# Recognizing a mixed polar and hydrophobic surface on a DUF1878 protein

A surface that mixes hydrophobic side chains, charges of both signs and exposed backbone asks a binder to cover the greasy parts without stranding the polar ones. The helices and loops of a DUF1878 family protein from Bacillaceae pose this problem to an antibody Fv. All structures here are computed rather than measured, and each effect on binding reflects a model's assessment of the interface.

Target sequence: MTNYDIGEKIKMLEYHQKLLLKMVKETNLKFDFLIVEKSLSQKETGDILALCEKLSIDMKKQKAEGFVHFHPLFHEFQAGLQPKLEAREVIEACVEQGLFLPLMLEMKKYC

Starting Fv: VH: EVTLKESGPALVKPTQTLTLTCTFSGFSFSIGGENVGWIRQPPGKALEWLANIQLNDKKYYNPSLKNRLTISKDTSKNQVVLTMTNMDPVDTATYYCARGLTAEKVVWGQGTMVTVSS VL: DIQMTQSPSSLSASVGDRVTITCLASEDISEALAWYQQKPGKAPKLLIYAADILASGVPSRFSGSGSGTDYTLTISSLQPEDFATYYCQQQWDNTYTFGGGTKVEIK

In silico complex, binder last:
């Protein structure tokens, strides 16, 4: 397979992706849609999921210790996202898809 | 479209084990996994959550029923199975399965009535 | 685990009335709360999630509010199809506790 052949296959796949996004724009999988729309890799996606898991654990510990303000956690969340992502859009997508709901509802307060 | 259907026996004798199956059509895996849960409702009474299973196989149980409940999934058959041991007449209820209990697009099955009597 | 105290347990109202139902959580659930409507013989139907976000296809006369431990469902102008039982459900922890329900009946 030549470099030209690989390049043409990538163009075809990008075209198919665009068509598929139009076909499924009314999805309840808003986080999955965001990943596809922003072209995040599997590794980048895994990094976001790992960050959210860590922050969820930290937030629950801090709540149990009596904390009522979580701006440092929000700053860590915001800083850990890839540059092409905004905290607000990730929060909204997770809430609609039901991912990390306790964390996302708390982080929503700092947008 | 995703639909869910509960199946299992309508009548169970006291002390027997109940096995309920939730079967999905159109169900697919997603990032973060799909939550599938079981909820019951005794006639004329409130909804009671029983158990959840996530795509990553994490399992959660109602603490008051934990020693009687087992939840599992069979991805090859698009099924989630609930087993409840040592059934008693007070367990008479309609049993529902639901997908995405924390999501905006939560989907419920129609429910199956289970009566426990001698 | 988290206890949900729903009140009132029942109420009578007329078409056009404003109806208010409350849920009190035993601890802060950070708006991780859903409201369901259930009619006899039917599965519950989601009305509100994340305490105040209206589910798709739900009429705008339904609204949710609250924070911390105190949450409210409001029906601004009751309609004939709204006579049902309403449940809150906390979604903060992995035990997903329901409230005891509020039956809304015709006066």
């Amino acid at each position: 397979m030549t470099n030209y052949d690989i390049g043409e296959k990538i163009k075809m796949l990008e075209y198919h992706q665009k068509l598929l996004l139009k076909m499924v724009k009314e999805t309840n999988l808003k986080f999955d849609f965001l990943i596809v729309e922003k072209s995040l890799s599997q590794k980048e996606t895994g990094d976001i999921l790992a960050l959210c898991e860590k922050l969820s654990i930290d937030m629950k510990k801090q709540k149990a210790e009596g904390f009522v303000h979580f701006h440092p956690l929000f700053h860590e969340f915001q800083a850990g996202l890839q540059p092409k992502l905004e905290a607000r859009e990730v929060i909204e997508a997770c809430v609609e898809q039901g991912l990390f709901l306790p964390l996302m509802l708390e982080m929503k307060k700092y947008c | 479209e995703v639909t869910l259907k509960e199946s299992g026996p309508a009548l169970v004798k006291p002390t027997q084990t109940l096995t309920l199956t939730c079967t999905f059509s159109g169900f697919s895996f997603s990032i973060g996994g799909e939550n599938v849960g079981w909820i019951r409702q005794p006639p004329g009474k409130a909804l009671e959550w029983l158990a959840n299973i996530q795509l990553n196989d994490k399992k959660y149980y109602n603490p008051s029923l934990k020693n009687r409940l087992t939840i599992s999934k069979d991805t090859s058959k698009n099924q989630v199975v609930l087993t409840m041991t040592n059934m008693d007449p007070v367990d008479t209820a309609t049993y529902y399965c639901a997908r995405g209990l924390t999501a905006e697009k939560v989907v419920w099955g129609q429910g199956t009535m289970v009566t426990v009597s001698s | 685990d988290i206890q949900m105290t729903q009140s009132p347990s029942s109420l009578s109202a007329s078409v056009g009335d404003r109806v208010t139902i409350t849920c009190l959580a035993s601890e802060d659930i950070s708006e991780a709360l859903a409201w369901y409507q259930q009619k006899p013989g039917k599965a519950p139907k989601l009305l509100i999630y994340a305490a105040d976000i209206l589910a798709s296809g739900v009429p705008s006369r339904f609204s949710g509010s609250g924070s911390g431990t105190d949450y409210t469902l409001t029906i601004s102008s009751l309609q004939p199809e709204d006579f049902a039982t309403y449940y809150c459900q906390q979604q903060w922890d992995n035990t997903y506790t329901f409230g005891g329900g509020t039956k809304v009946e015709i006066k």

Numbering is sequential along each chain, without an antibody scheme. Binder residues are marked heavy or light, and other numbered residues belong to the target. Each mutant is built on and compared with the template, the best design so far.

## Arginine in place of light Tyr49

Light Tyr49, a framework residue, rests against the target's Val95. With arginine in its place, computed binding goes up sharply, and this mutant becomes the template. The arginine donates a hydrogen bond to the Val95 backbone, while light Gln91 loses its packing against Leu101. A long, flexible donor probably suits the exposed backbone at this helix end better than a ring does.

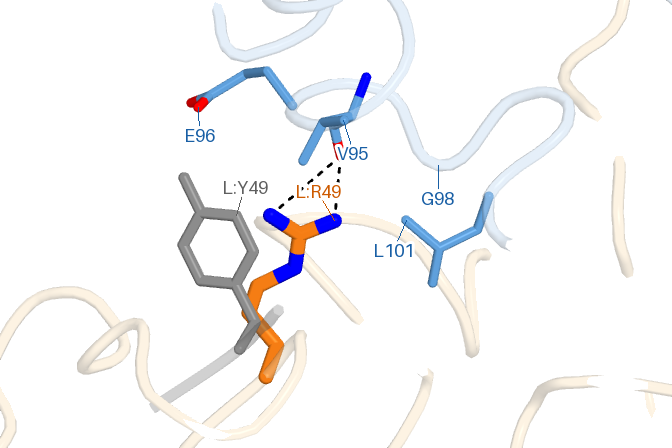
Arginine (orange) replaces light Tyr49 (gray) near target Val95, Glu96, Gly98 and Leu101 (blue). Here and below, any dashes link polar atoms that lie close in one sampled model; some don't hold up in repeat predictions, and the text doesn't count them.

## Leucine in place of light Ala32

Light Ala32, in CDR-L1, only grazes Leu105. Leucine here is predicted to diminish binding greatly. It reaches Leu101, Pro102 and Leu105, but the salt bridge from light Asp28 to Lys63 disappears and contacts around heavy Ile31 rearrange. The added bulk may shift the whole Fv on the target.

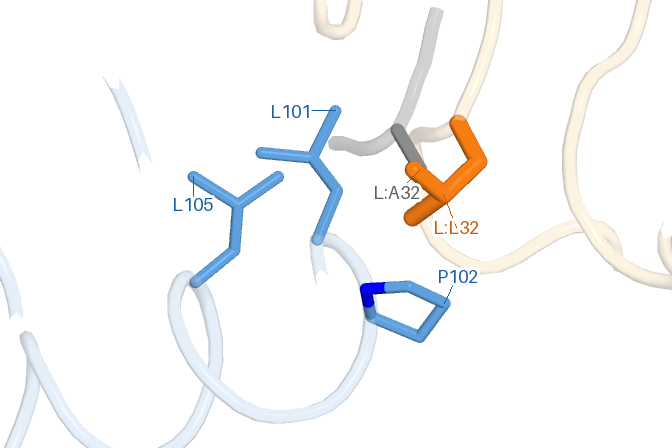
Leucine replaces light Ala32 beside target Leu101, Pro102 and Leu105.

## Tyrosine in place of light Ala50

In CDR-L2, light Ala50 sits against Leu105. The predicted effect of tyrosine is strongly negative. No reliable bound arrangement emerges, perhaps because a ring cannot fit where a methyl group already meets the helix.

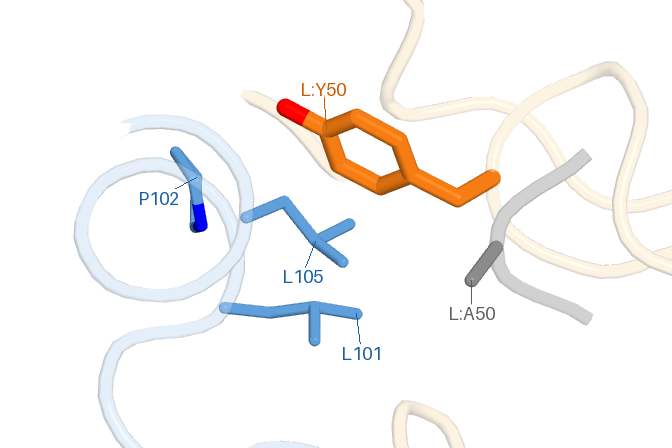
Tyrosine replaces light Ala50 near target Leu101, Pro102 and Leu105.

## Leucine in place of heavy Asn35, serine in place of heavy Glu104

Heavy Asn35, in CDR-H1, has no consistent target contact. Heavy Glu104, in CDR-H3, lies against Glu96 and shares a backbone hydrogen bond with it, bringing two negative charges close. The replacements are predicted to boost binding, and both enter the template.

Serine keeps the backbone pairing and adds hydrogen bonds to the backbone and side chain of Glu96, while heavy Ile31 gains contact with Thr45. Relief of charge repulsion is a plausible cause. The leucine makes no steady contact, but an indirect contribution cannot be excluded.

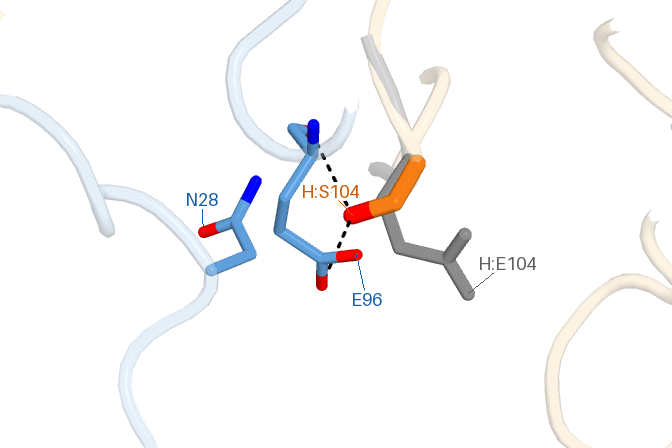
Serine replaces heavy Glu104 near target Asn28 and Glu96.

## Leucine in place of heavy Lys105, tyrosine in place of light Trp92

Heavy Lys105, in CDR-H3, touches Asn28. Light Trp92, in CDR-L3, spreads over Met59, Lys60, Lys63 and Pro102, and its backbone hydrogen-bonds to Lys60. Computed binding goes down steeply when both are replaced. The mutant cannot be placed on the target with confidence, leaving no contacts from which to apportion the loss.

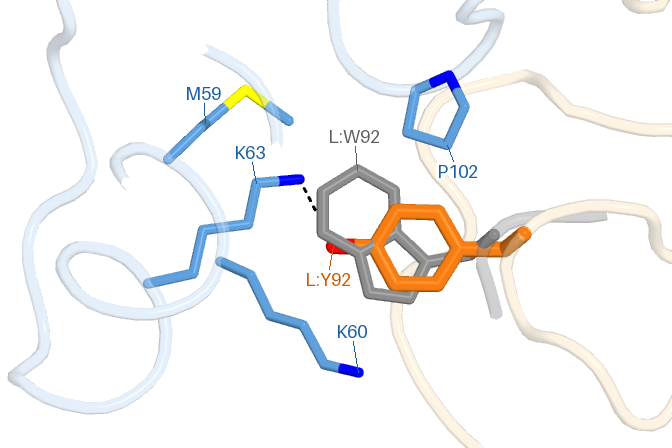
Tyrosine replaces light Trp92 among target Met59, Lys60, Lys63 and Pro102.

## Arginine in place of heavy Ile31, methionine in place of light Arg49

Heavy Ile31, in CDR-H1, nestles among Phe31, Asp32, Ile35 and Thr45, with its backbone hydrogen-bonded to Asp32. Light Arg49 bonds to the Val95 backbone. This mutant is predicted to be severely damaging.

The new arginine forms a salt bridge with Asp32 and reaches Leu99, but gives up Ile35, Thr45 and the backbone bond. Methionine touches Val95 without a donor to offer. Either loss could outweigh the new ion pair.

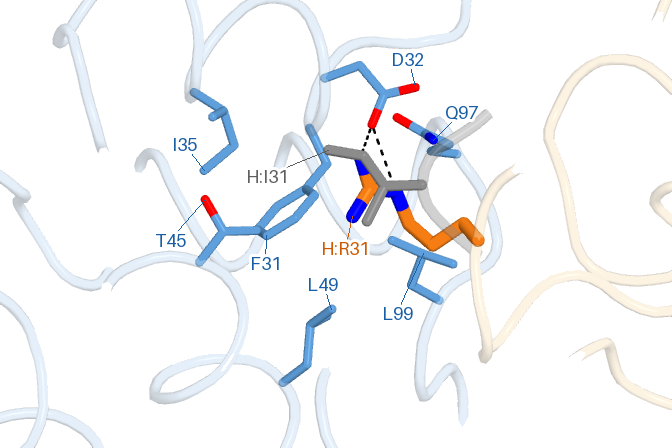
Arginine replaces heavy Ile31 near target Phe31, Asp32, Ile35, Thr45 and Leu99.

## Leucine in place of light Ala32, lysine in place of light Arg49

Light Ala32 brushes Leu105, and light Arg49 engages the Val95 backbone. Together the replacements have a large negative predicted effect. Lysine preserves the hydrogen bond, and leucine again meets Leu101, Pro102 and Leu105. Light Asp28 parts from Lys63, and light Ser30 from Glu106. Since leucine alone is costly, it probably explains much of the loss, leaving the merit of lysine unsettled.

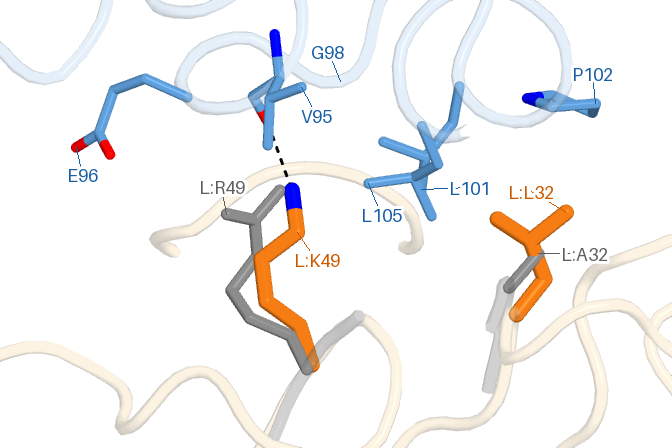
Lysine replaces light Arg49 and leucine replaces light Ala32 near target Val95, Leu101, Pro102 and Leu105.

## Arginine in place of heavy Ser104, threonine in place of heavy Lys105

Heavy Ser104 hydrogen-bonds to Glu96, while heavy Lys105 leans on Asn28. Replacing both is predicted to diminish binding substantially. Arginine makes a salt bridge with Glu96, but the backbone pairing is gone, and threonine scarcely reaches Asn28. Charge complementarity apparently cannot make up for the loop's poorer fit, whichever replacement causes it.

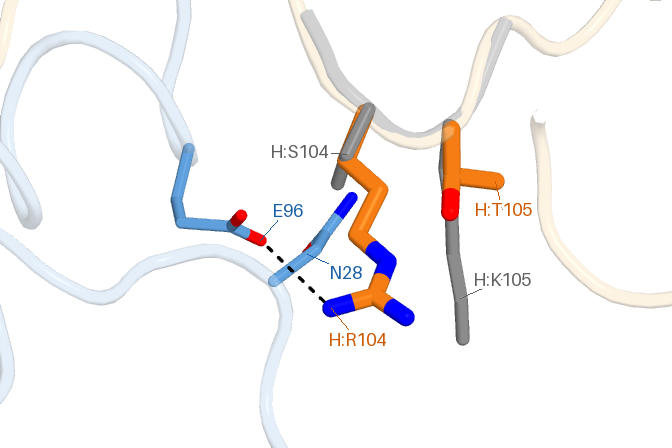
Arginine replaces heavy Ser104 and threonine replaces heavy Lys105 near target Asn28 and Glu96.

## Isoleucine in place of light Ala32, phenylalanine in place of light Gln91

Both original residues make only glancing contact, light Ala32 with Leu105 and light Gln91 with Leu101 and Pro102. Computed binding goes far down. Both new side chains press on Leu101, and isoleucine also on Pro102, but the light chain's polar links from Asp28 and Ser30 again suffer: the former loses target Lys63 and the latter target Glu106. This suggests crowding at light position 32, although phenylalanine may contribute.

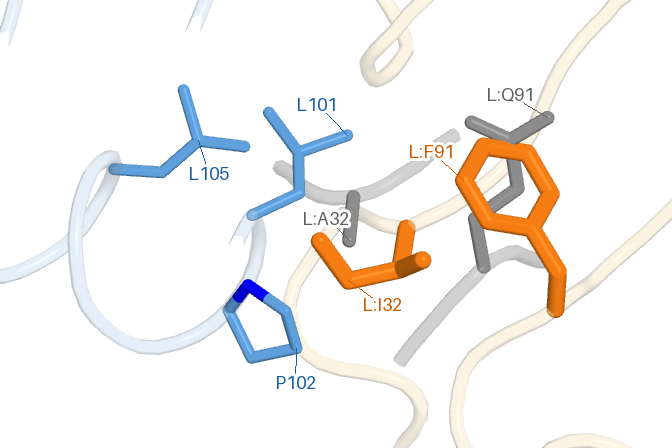
Isoleucine replaces light Ala32 and phenylalanine replaces light Gln91 beside target Leu101, Pro102 and Leu105.

## Leucine in place of heavy Ile31

Heavy Ile31 contacts Phe31, Asp32, Ile35 and Thr45. Its isomer leucine is predicted to be tolerated without gain, so the template stays. Only the Thr45 contact goes, and the backbone bond to Asp32 survives, suggesting that this patch accepts different branching patterns.

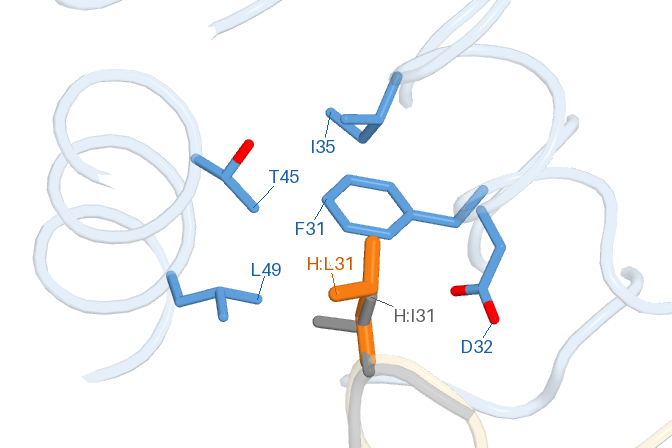
Leucine replaces heavy Ile31 near target Phe31, Asp32, Ile35 and Thr45.

## Valine in place of heavy Ile31, arginine in place of heavy Lys58

Heavy Ile31 occupies the same patch, and heavy Lys58, in CDR-H2, forms a salt bridge with Glu53. Computed binding is essentially unchanged, and neither replacement is kept. Valine loses Ile35 but holds the other contacts, arginine maintains the bridge, and heavy Ser30 gains a hydrogen bond to Asp32. Both replacements seem to conserve the relevant chemistry.

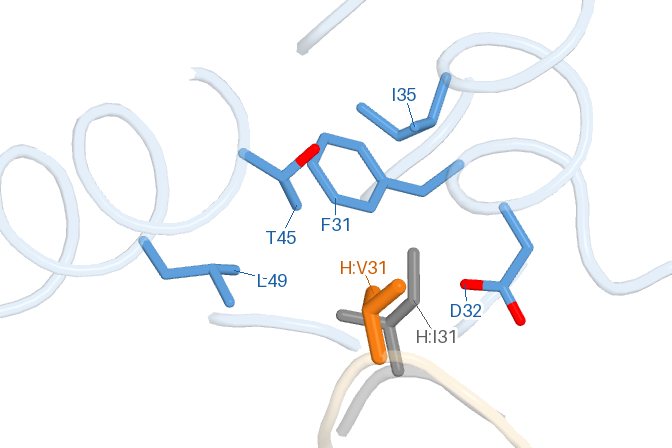
Valine replaces heavy Ile31 near target Phe31, Asp32, Ile35 and Thr45.

## Tyrosine in place of light Arg49

This mutant restores the starting residue where light Arg49 bonds to the Val95 backbone. The predicted effect is negative. Tyrosine merely skims Val95 and Glu96, and heavy Ser104 loses its bond to the Glu96 side chain. Light Gln91 regains Leu101, but the arginine's hydrogen bond appears to be worth more.

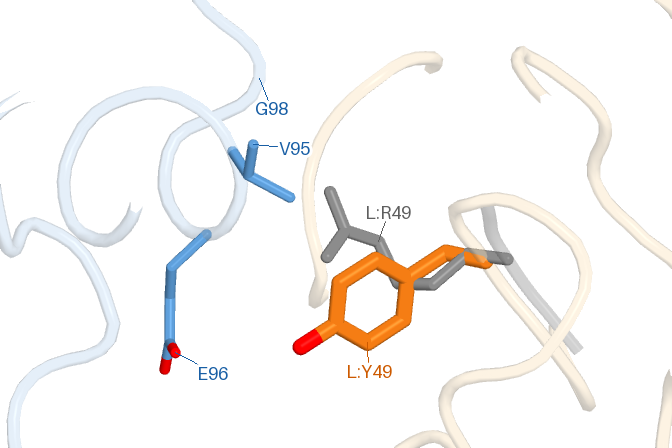
Tyrosine replaces light Arg49 near target Val95, Glu96 and Gly98.

## Glycine in place of heavy Ser104

Heavy Ser104 meets Glu96 through both backbone and side chain. With glycine, computed binding goes down. Only the backbone pairing remains, and heavy Ile31 loses Phe31, Ile35 and Thr45. Lost packing and a more flexible loop may together loosen the heavy chain's fit.

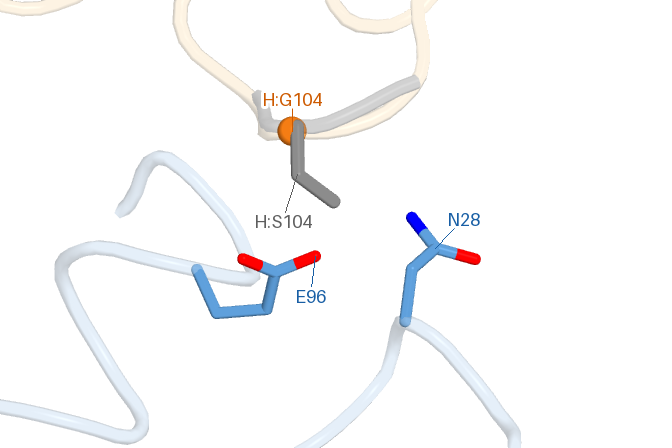
Glycine replaces heavy Ser104 near target Asn28 and Glu96.

## Methionine in place of heavy Lys105

Heavy Lys105 lies against Asn28, and methionine offers a similar shape without the charge. The replacement is predicted to be highly damaging. As in the mutant carrying leucine here, no dependable complex is found. The charge may matter, though the modest Asn28 contact does not explain so large an effect.

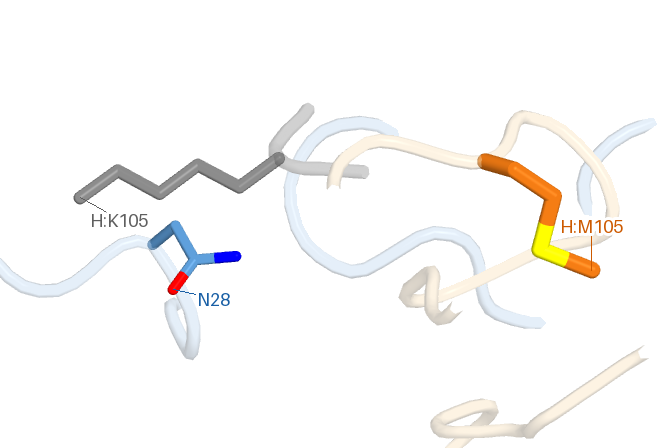
Methionine replaces heavy Lys105 near target Asn28, with the mutant overlaid on the template's pose.

## Tyrosine in place of heavy Thr102

Heavy Thr102, in CDR-H3, hydrogen-bonds to the Gly98 backbone and fits against Gly98 and Leu101. Tyrosine is predicted to diminish binding. It loses the bond and only brushes Val95, Gly98 and Leu101, probably because its hydroxyl sits too far out to stand in for threonine's.

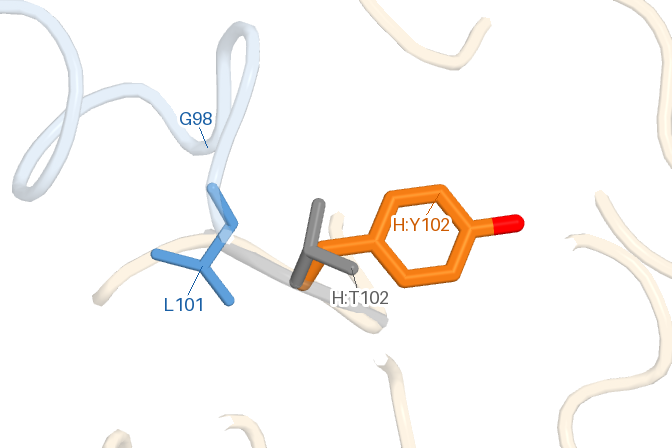
Tyrosine replaces heavy Thr102 beside target Gly98 and Leu101.

## Alanine in place of heavy Ser104

Alanine removes the hydroxyl that heavy Ser104 offers to Glu96. The predicted effect is neutral, and serine stays in the template. Alanine retains both the backbone pairing and the packing against Glu96. Set beside glycine, it suggests that having a small side chain matters more than the hydroxyl's bonds.

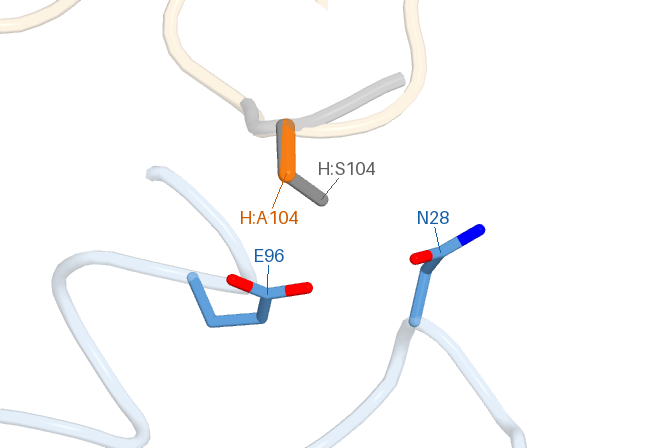
Alanine replaces heavy Ser104 near target Asn28 and Glu96.

## Leucine in place of light Glu31, tyrosine in place of light Trp92

Light Glu31, in CDR-L1, pairs with Lys109 but lies near the like charge of Glu106. Light Trp92 covers Met59, Lys60, Lys63 and Pro102. Computed binding holds about level, and the template is retained.

Leucine hardly touches Leu105 and Lys109, so lost attraction and relieved repulsion may cancel. Tyrosine keeps tryptophan's contacts except Met59. Its tolerance here points to the heavy Lys105 replacement as the likelier liability in their earlier pairing.

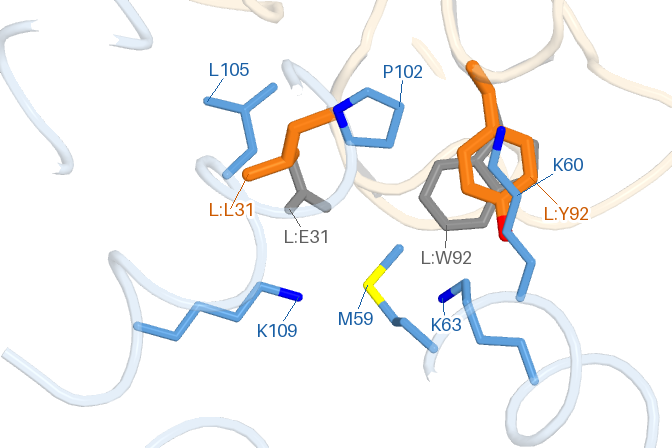
Tyrosine replaces light Trp92 and leucine replaces light Glu31 near target Lys60, Lys63, Pro102 and Lys109.

## Histidine in place of heavy Ser104

Histidine puts a ring where heavy Ser104 hydrogen-bonds to Glu96. The predicted effect is strongly negative. Backbone pairing and packing persist, as they do with alanine, so the contacts alone do not explain the drop. The ring's bulk may strain the fit.

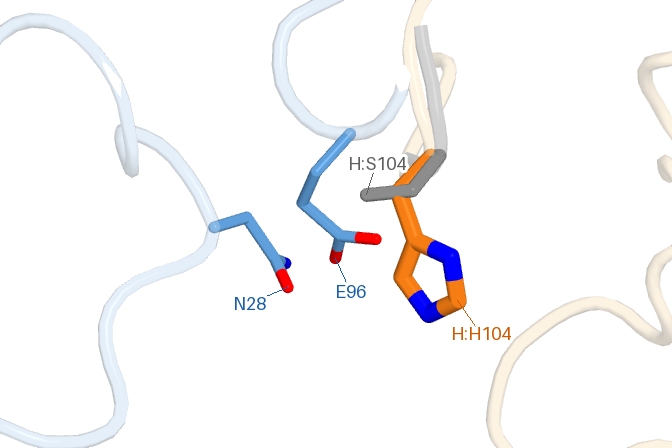
Histidine replaces heavy Ser104 near target Asn28 and Glu96.

## The resulting design

The best design carries arginine in place of light Tyr49, leucine in place of heavy Asn35 and serine in place of heavy Glu104. Its interface is confidently modelled, and its predicted binding far exceeds that of the starting Fv.

Final Fv: VH: EVTLKESGPALVKPTQTLTLTCTFSGFSFSIGGELVGWIRQPPGKALEWLANIQLNDKKYYNPSLKNRLTISKDTSKNQVVLTMTNMDPVDTATYYCARGLTASKVVWGQGTMVTVSS VL: DIQMTQSPSSLSASVGDRVTITCLASEDISEALAWYQQKPGKAPKLLIRAADILASGVPSRFSGSGSGTDYTLTISSLQPEDFATYYCQQQWDNTYTFGGGTKVEIK

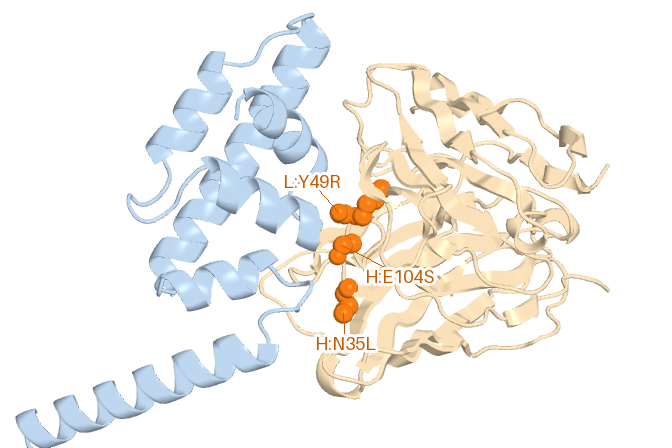
The final complex shows the target in pale blue, the binder in pale orange and the side chains that differ from the start as orange spheres.

## What this target wants from a binder

The predictions favor hydrogen bonds to the target's backbone from Val95 to Gly98. Light Arg49 supplies a long donor, heavy Thr102 a short one, and heavy position 104 pairs its own backbone with Glu96. Serine or alanine suits that position, whereas glycine and the larger residues tried appear only in designs with weaker predicted binding.

Around this stretch, the models favor a branched aliphatic residue at heavy position 31, near Phe31 and Ile35, and accept tryptophan or tyrosine at light position 92, over Lys60, Lys63 and Pro102. Lysine or arginine at heavy position 58 can pair with Glu53. Heavy Lys105 is best preserved, as are the polar links from light Asp28 and light Ser30 to Lys63 and Glu106.

The predictions disfavor enlarging light Ala32 or light Ala50, even though they face the hydrophobic patch of Leu101, Pro102 and Leu105. They also disfavor mutants that gain a salt bridge while giving up backbone hydrogen bonds and close packing.